How does a small protein hold on to a surface where exposed backbone, acidic side chains and nonpolar patches lie side by side? Every polar group it covers gives up water and needs a new partner. This site, on a DUF2442 domain-containing protein from Bacteroidota, poses that problem across a glutamate-rich strand, the loop that follows it and a nearby helical surface.

The target sequence is: MKNNIKIEEVGDINSDYPYLEVFFNDESSPFLEVSIYNEELSFKIYPIRKDIILTNQEWDYINKTANEFLPRALKNEDDYLNWQG

The starting binder, a minibinder of 94 residues, is: SLEKKLDKLLKKLEKAFDKYGKEGKKMKKFLKKALKEAKKDPSKSVPEVIHDYEKVFKEALKIIKGEFIIIDFGDVEVEIEGGKIRAKPLNEFN

Folding the sequences together gives this model.
Amino acid sequence: MKNNIKIEEVGDINSDYPYLEVFFNDESSPFLEVSIYNEELSFKIYPIRKDIILTNQEWDYINKTANEFLPRALKNEDDYLNWQG
Amino acid sequence: SLEKKLDKLLKKLEKAFDKYGKEGKKMKKFLKKALKEAKKDPSKSVPEVIHDYEKVFKEALKIIKGEFIIIDFGDVEVEIEGGKIRAKPLNEFN
């Protein structure tokens, strides 16, 4: 009840990096995609509703998740290249 | 434990790879080697392993992109479909 969103990390054969999709719990389409572009977070907003309304706690959850995700994803690219050696 | 969870993940994927002949057999060996390395750090979760080995899982997905696989680990569900692998945490916003 207090948490109306979920965040899924997606590995995709068509994308160089994984990305995050953020959903309202009762929706099958994400309202936000968090991806990596030029080693920075890129946020794509899908207007699945007229207004997208988030609580402070929901925003904090998204922001914390995204900021933890970025350095891990960048590190994994470096580790994979070294691991193949 | 992480070891048991990764063994379960590997068994599910191996069943899918068995449908794909020589390329499936090659990928099974490759993934098994990668997950053996992942087991060396038992403090990691399944989503962390999938993230850390993302490139390896992506190669596996290229072979089994026509498959639909769901694996329930209790605290997370892993879904593979359409060339994508998703780690779906159960709502643990605590």

All structures and binding changes here are computed predictions, not measurements. At the start, the binder's third strand pairs with the backbone of target Glu9 and Gly11. Its third helix lies across the target's loop and helical surface, and its second helix reaches target Trp83. Each trial alters the working design, meaning the best binder so far, and is judged against it.

Trial 1 makes the change Glu54Trp in the third helix, where the glutamate rests against target Pro18. Once it is made, the binder is predicted to grip the target more tightly. The tryptophan keeps Pro18, spreads over target Gly11, Asp12 and Tyr17, and hydrogen-bonds to the backbone at Ser15 and Asp16. A broad ring probably fills this space better, and it removes a negative charge from acidic surroundings. Although binder His51 and Lys55 lose hydrogen bonds, Trp54 is carried forward.

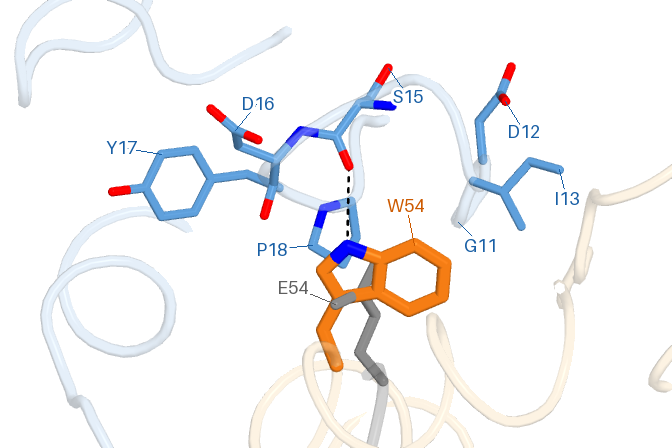
Glu54Trp beside target Gly11 to Ile13 and Ser15 to Pro18, with the old side chain gray, the new one orange and target residues blue. The close-ups each come from a single predicted structure, whose polar contacts are dashed; the text goes by what most predictions agree on, which may be fewer bonds.

Trial 2 is Glu37Asn/Lys58Phe. Glu37, in the second helix, touches target Tyr80. Lys58, in the third, lies against target Ile13, hydrogen-bonds to the Ser15 backbone and forms a salt bridge with Asp16. Modelled engagement of the target wanes, and the pair is dropped. The binder shifts, Asn37 finds no lasting partner, and Phe58 keeps only Ile13. Losing the lysine's polar bonds is a plausible cause, though this trial cannot separate the changes.

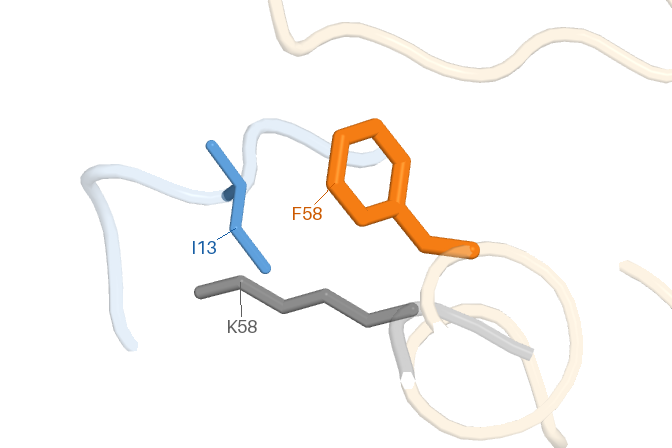
Lys58Phe beside target Ile13, with the old binder superimposed on the new pose.

Trial 3 combines Lys33Trp/Glu48Tyr. Lys33, in the second helix, grazes target Tyr80, while Glu48, in the third, forms a salt bridge with target Arg72. The variant's predicted affinity is maintained. Trp33 now meets target Trp83, and Tyr48 lies against Arg72 without the charge pairing. Either the new packing offsets the lost bridge or neither matters much. The working design stays as it is.

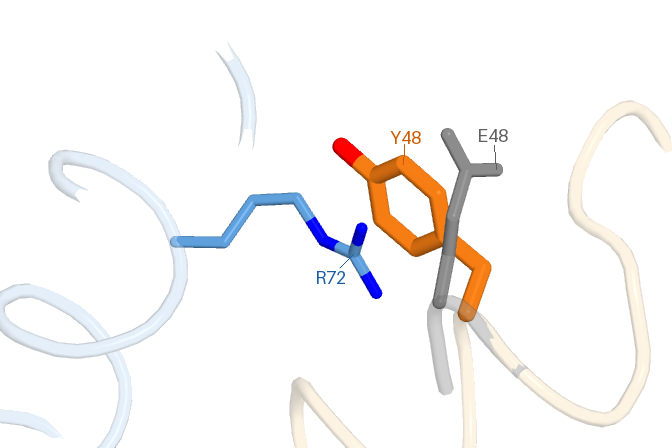
Glu48Tyr next to target Arg72.

Trial 4, Lys58Thr, replaces the lysine that spans target Ile13, Ser15 and Asp16. With this change, affinity is expected to fall sharply. The binder can no longer be placed reliably, so there are no new contacts to interpret. Threonine may be too short to reach the loop, and its branching near the backbone suits a helix poorly. Lys58 stays.

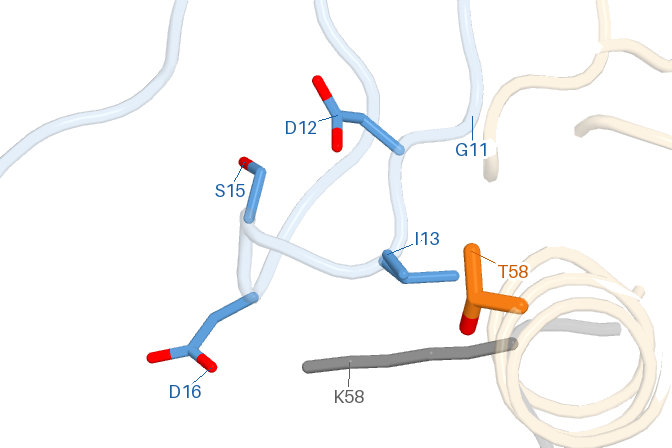
Lys58Thr with target Gly11, Asp12, Ile13, Ser15 and Asp16.

Trial 5 moves one helical turn along to Lys62Trp, where the lysine also leans on target Ile13. The resulting binder is predicted to hold about as tightly as the working design. Trp62 touches the same isoleucine, and binder Glu59 gains a hydrogen bond to target Tyr80. The larger side chain apparently finds little more to cover, and it is not kept.

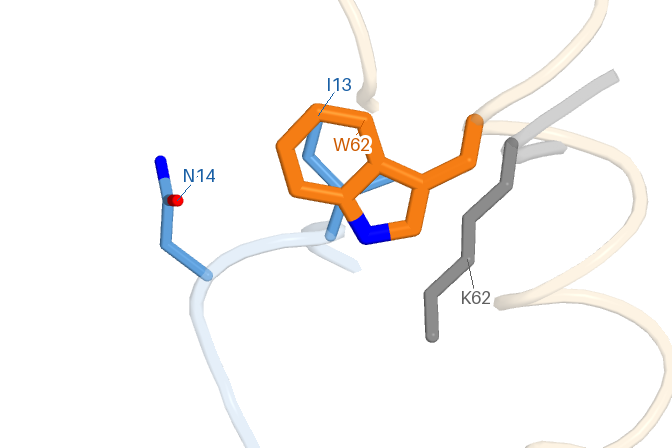
Lys62Trp near target Ile13 and Asn14.

Trial 6 is Phe30Asn/Asp52Trp. Phe30, in the second helix, sits against target Leu81 and Trp83, and Asp52, in the third, pairs with target Arg72. Computed engagement persists essentially unchanged. Asn30 loses touch with the target, Trp52 settles against target Lys75, and binder His51 regains a hydrogen bond to target Glu9. The old contacts seem replaceable, although gains could be masking losses. Neither change is adopted.

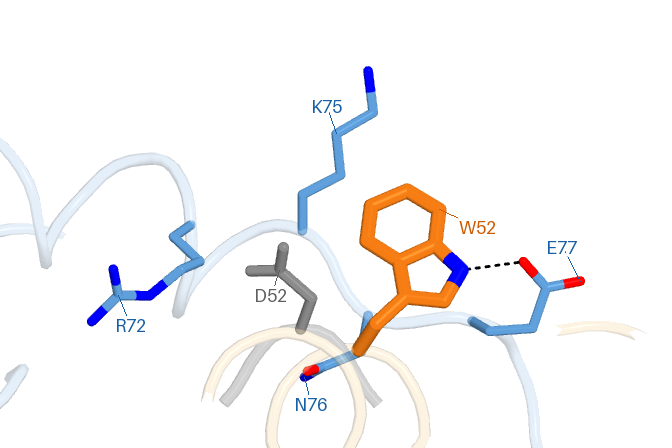
Asp52Trp among target Arg72, Lys75, Asn76 and Glu77.

Trial 7 tests Lys55Phe/Arg86Glu. Lys55, in the third helix, brushes target Asn76 and Asp78. Arg86, on the pairing strand, covers target Val10 and forms salt bridges with Glu8 and Glu21. The variant's predicted affinity decreases, so it is set aside. Phe55 reaches target Tyr80, and Glu86 keeps Val10 but puts a negative charge beside both glutamates. Repulsion is the likeliest explanation, though Phe55 may contribute.

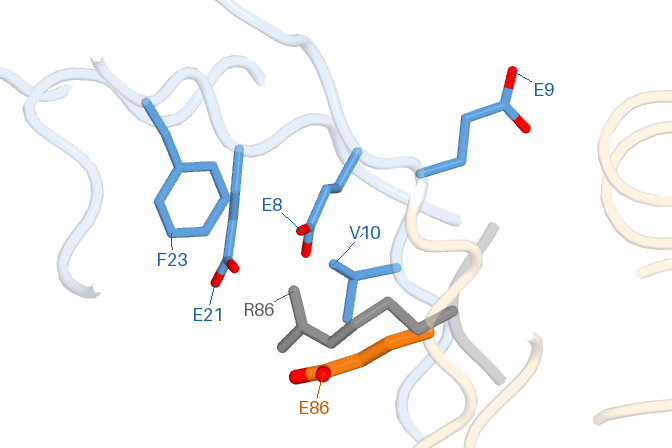
Arg86Glu facing target Glu8, Glu9, Val10, Glu21 and Phe23.

Trial 8 enlarges two alanines with Ala34Leu/Ala87His. Ala34, in the second helix, touches target Tyr80, and Ala87, in the third strand, shares a backbone hydrogen bond with target Glu9. With both changes, affinity is expected to stay put. Leu34 makes no consistent contact, while His87 preserves the bond and adds packing against Glu9. Strand pairing seems to tolerate a larger side chain here, but the working design keeps its alanines.

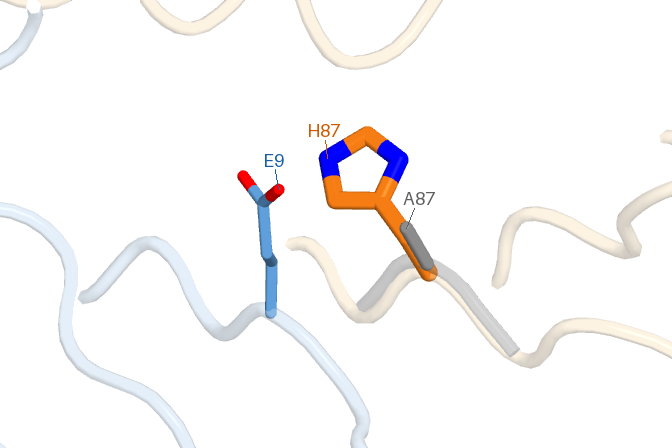
Ala87His opposite target Glu9.

Trial 9, Lys26Leu, alters a second-helix residue that lies against target Trp83. Once the leucine is in place, the modelled grip is about as firm as before. Leu26 has no persistent contact with the target, which suggests that the lysine's contact is worth little. The change is not retained.

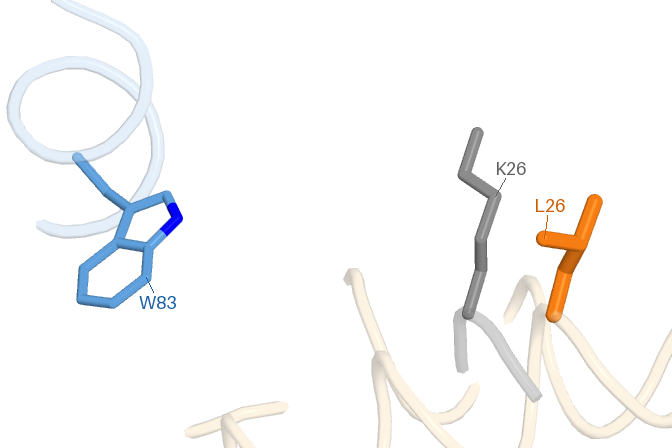
Lys26Leu near target Trp83.

Trial 10 tries Lys58Leu at the lysine that contacts target Ile13, Ser15 and Asp16. Predicted engagement weakens, and the lysine remains. Leu58 only skims Ile13 and Ser15. Since leucine is comfortable in a helix, helix stability is unlikely to be the whole story. Phenylalanine, threonine and leucine all lack a long arm ending in a positive charge, which appears to be what this loop accommodates best.

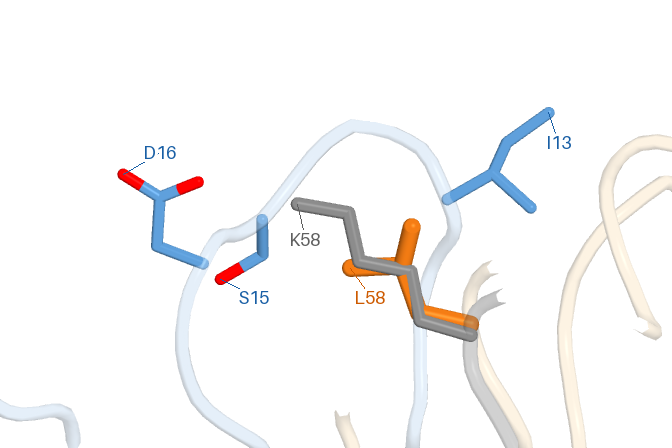
Lys58Leu beside target Ile13, Ser15 and Asp16.

Trial 11 is Lys62Tyr/Lys84Leu. Lys62 rests on target Ile13, and Lys84, in the third strand, lies over target Val10 and Asp12. The variant's computed affinity drops, and both changes are discarded. Tyr62 hardly reaches Ile13, and Leu84 keeps only Asp12. A purely nonpolar group beside that carboxylate may be unfavorable, but the thinner contact with Ile13 could also matter.

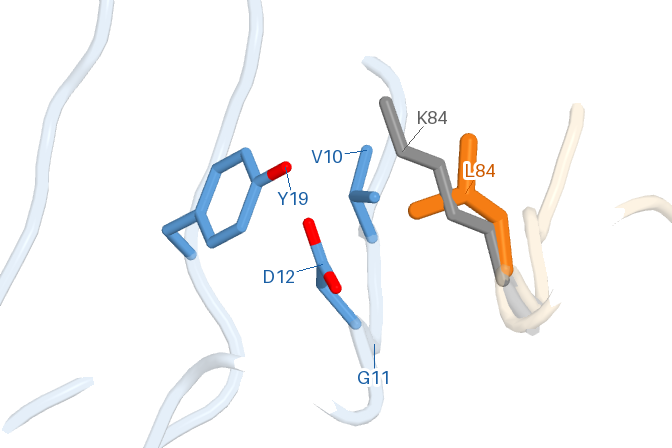
Lys84Leu with target Val10, Gly11, Asp12 and Tyr19.

Trial 12 is Glu48Arg/Lys84Thr, replacing the glutamate paired with target Arg72 and the lysine over target Val10 and Asp12. With these changes, affinity is expected to increase. Thr84 hydrogen-bonds to Asp12, which leucine could not do. Arg48 still lies against Arg72 despite their like charges. Elsewhere, binder Lys44 gains a salt bridge to target Glu77, while binder Asp52 loses its bridge to Arg72. The new polar bonds may outweigh these costs, but neither change can be credited alone. Both enter the working design.

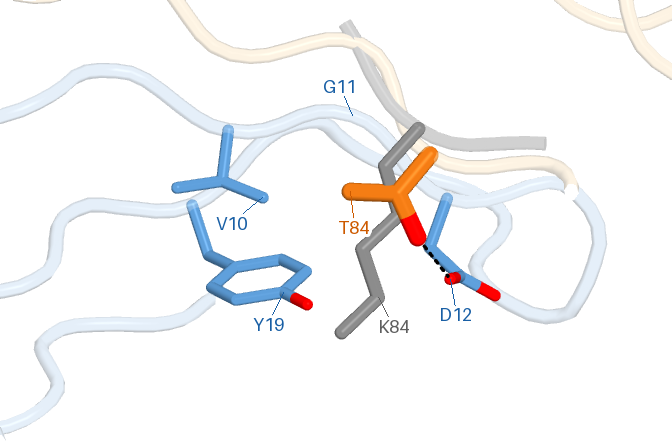
Lys84Thr with target Val10, Gly11, Asp12 and Tyr19.

Trial 13, Ala87Gly, removes the methyl group from the residue whose backbone pairs with target Glu9. Once it is gone, the binder is predicted to grip far more loosely. The backbone bond survives, but the binder shifts and its second helix rearranges against target Leu81 and Trp83. Local contacts do not explain so large a loss. Glycine's flexibility may unsettle the strand in a way that alanine and histidine do not. Ala87 is retained.

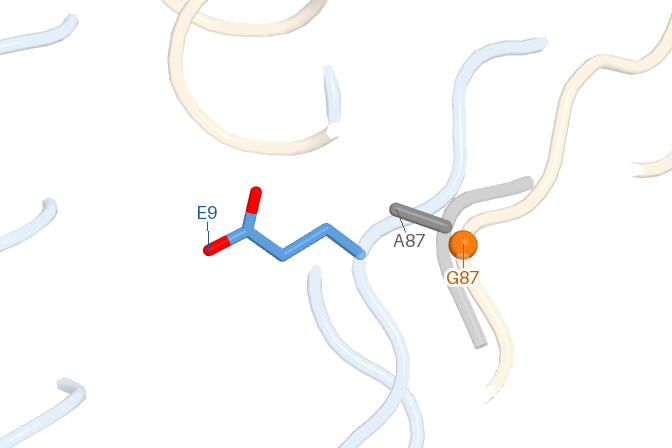
Ala87Gly opposite target Glu9.

Trial 14 makes His51Phe in the third helix. The histidine sits among target Pro18, Phe69, Arg72 and Ala73, hydrogen-bonding to the Ala73 backbone. Modelled engagement intensifies. Phe51 keeps Pro18 and now lies against target Glu9 and Val10, while binder Arg48 gains a salt bridge to Glu9. A nonpolar ring probably costs less to take out of water than histidine does. Phe51 is carried forward.

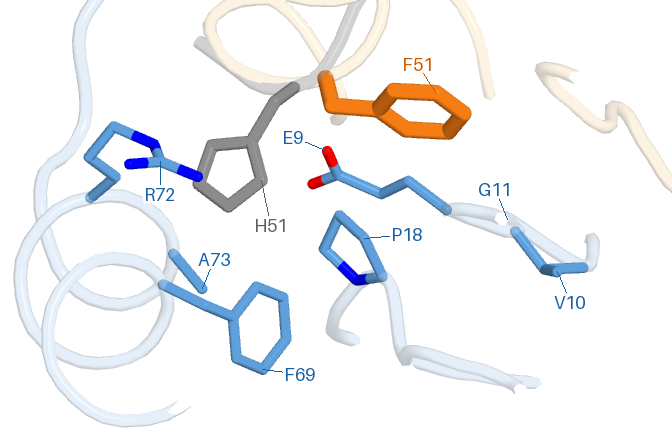
His51Phe among target Glu9, Val10, Pro18, Phe69, Arg72 and Ala73.

Trial 15, Phe51Lys, exchanges that ring on target Glu9, Val10 and Pro18 for a flexible, charged chain. The variant's predicted affinity decreases steeply, so Phe51 stays. Lys51 touches target Pro18 and Phe69 and forms a salt bridge with Glu9, but binder Arg48 loses its own bridge to that residue. Trading one ion pair for another seems poor compensation for losing the ring and confining a charge among nonpolar groups.

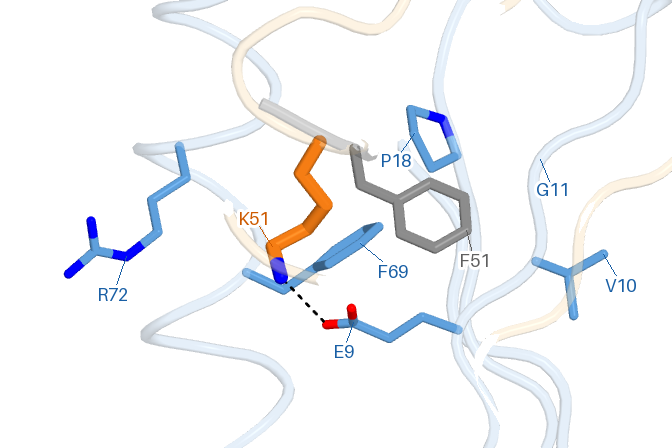
Phe51Lys among target Glu9, Val10, Pro18, Phe69 and Arg72.

Trial 16 is Leu61Asn/Arg86His. Leu61, in the third helix, presses on target Ile13, and Arg86 covers target Val10 while bridging Glu8 and Glu21. With both replaced, affinity is expected to fall a long way, and the variant is rejected. No trustworthy arrangement of the complex emerges. Removing a hydrophobic contact and a dependable positive charge could each do harm, but their shares are unknown.

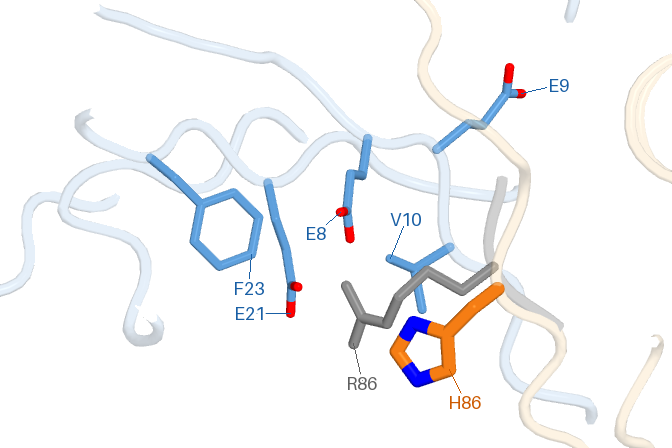
Arg86His with target Glu8, Glu9, Val10, Glu21 and Phe23.

Trial 17, Phe51Tyr, adds a hydroxyl to the ring lying on target Glu9, Val10 and Pro18. The binder is then predicted to hold more loosely than the working design, which keeps Phe51. Tyr51 retains those neighbors, adds target Phe69 and hydrogen-bonds to the Glu9 backbone. However, binder Arg48 loses its salt bridge, and binder Phe30 loses some packing. Together with histidine and lysine, tyrosine suggests that polarity here costs more than its bonds repay.

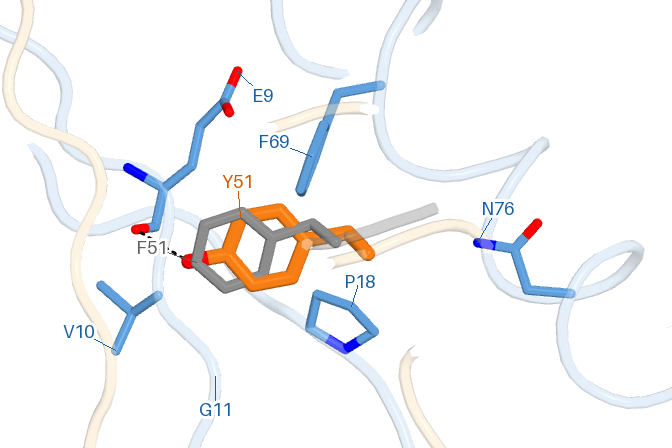
Phe51Tyr among target Glu9, Val10, Pro18, Phe69 and Asn76.

Trial 18 is Asp52Lys/Glu92Phe. Asp52 now sits against the similarly charged target Glu77, and Glu92, in the binder's terminal loop, just reaches target Asn25. Predicted engagement strengthens, and both changes are kept. Lys52 touches target Asn76 and forms a salt bridge with Asp79, though it lies close to target Lys75. Phe92 nestles against target Asn4, Ile5, Lys6, Asn25 and Asp26, and binder Lys55 gains a bridge to Glu77. Better charge matching, the added packing or both could explain the gain, which comes despite some lost contacts on the second helix.

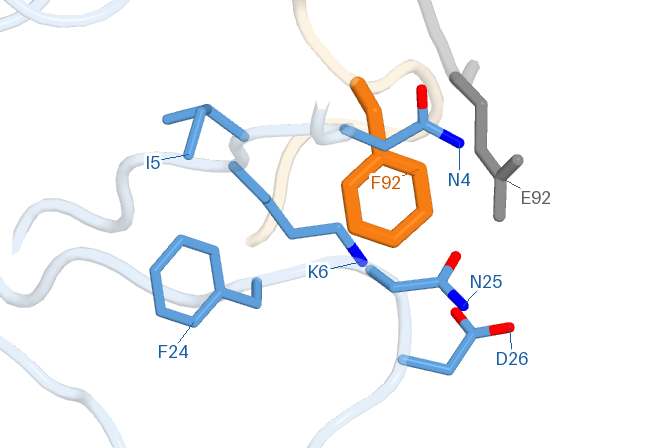
Glu92Phe beside target Asn4, Ile5, Lys6, Phe24, Asn25 and Asp26.

The best design overall carries Glu48Arg/His51Phe/Asp52Lys/Glu54Trp/Lys84Thr/Glu92Phe. Its interface is modelled with confidence, and its predicted binding is far better than that of the starting binder.

Its sequence is: SLEKKLDKLLKKLEKAFDKYGKEGKKMKKFLKKALKEAKKDPSKSVPRVIFKYWKVFKEALKIIKGEFIIIDFGDVEVEIEGGTIRAKPLNFFN

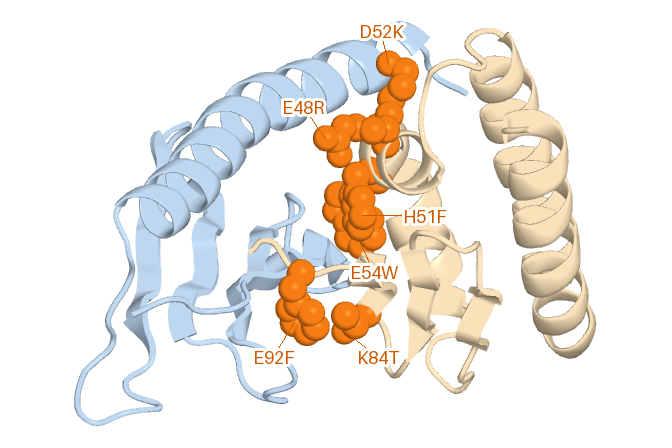
The whole final complex, with the target pale blue, the binder pale orange and side chains that differ from the start as orange spheres.

For this target, the predictions favor a binder that pairs with the exposed strand and lays a helix over the adjoining loop. The clearest preferences come from single changes: a nonpolar phenylalanine at binder position 51 against target Val10 and Pro18, a tryptophan at 54 that both covers the loop and bonds to its backbone, and a lysine at 58 reaching target Ser15 and Asp16.

Paired changes give less direct support for arginine at binder position 86 facing target Glu8 and Glu21, a hydrogen-bonding threonine at 84 beside target Asp12, and leucine at 61 on target Ile13. The same caution applies to positive residues at 48 and 52 and an aromatic ring at 92. Binder positions 26, 30, 33 and 34 appear more forgiving, and extra bulk at 62 brings no predicted benefit.

The predictions argue against glycine at 87, polar or charged groups at 51, uncharged replacements at 58 and, probably, an acid at 86. They favor a new hydrogen bond or salt bridge only when the side chain that makes it also suits its surroundings.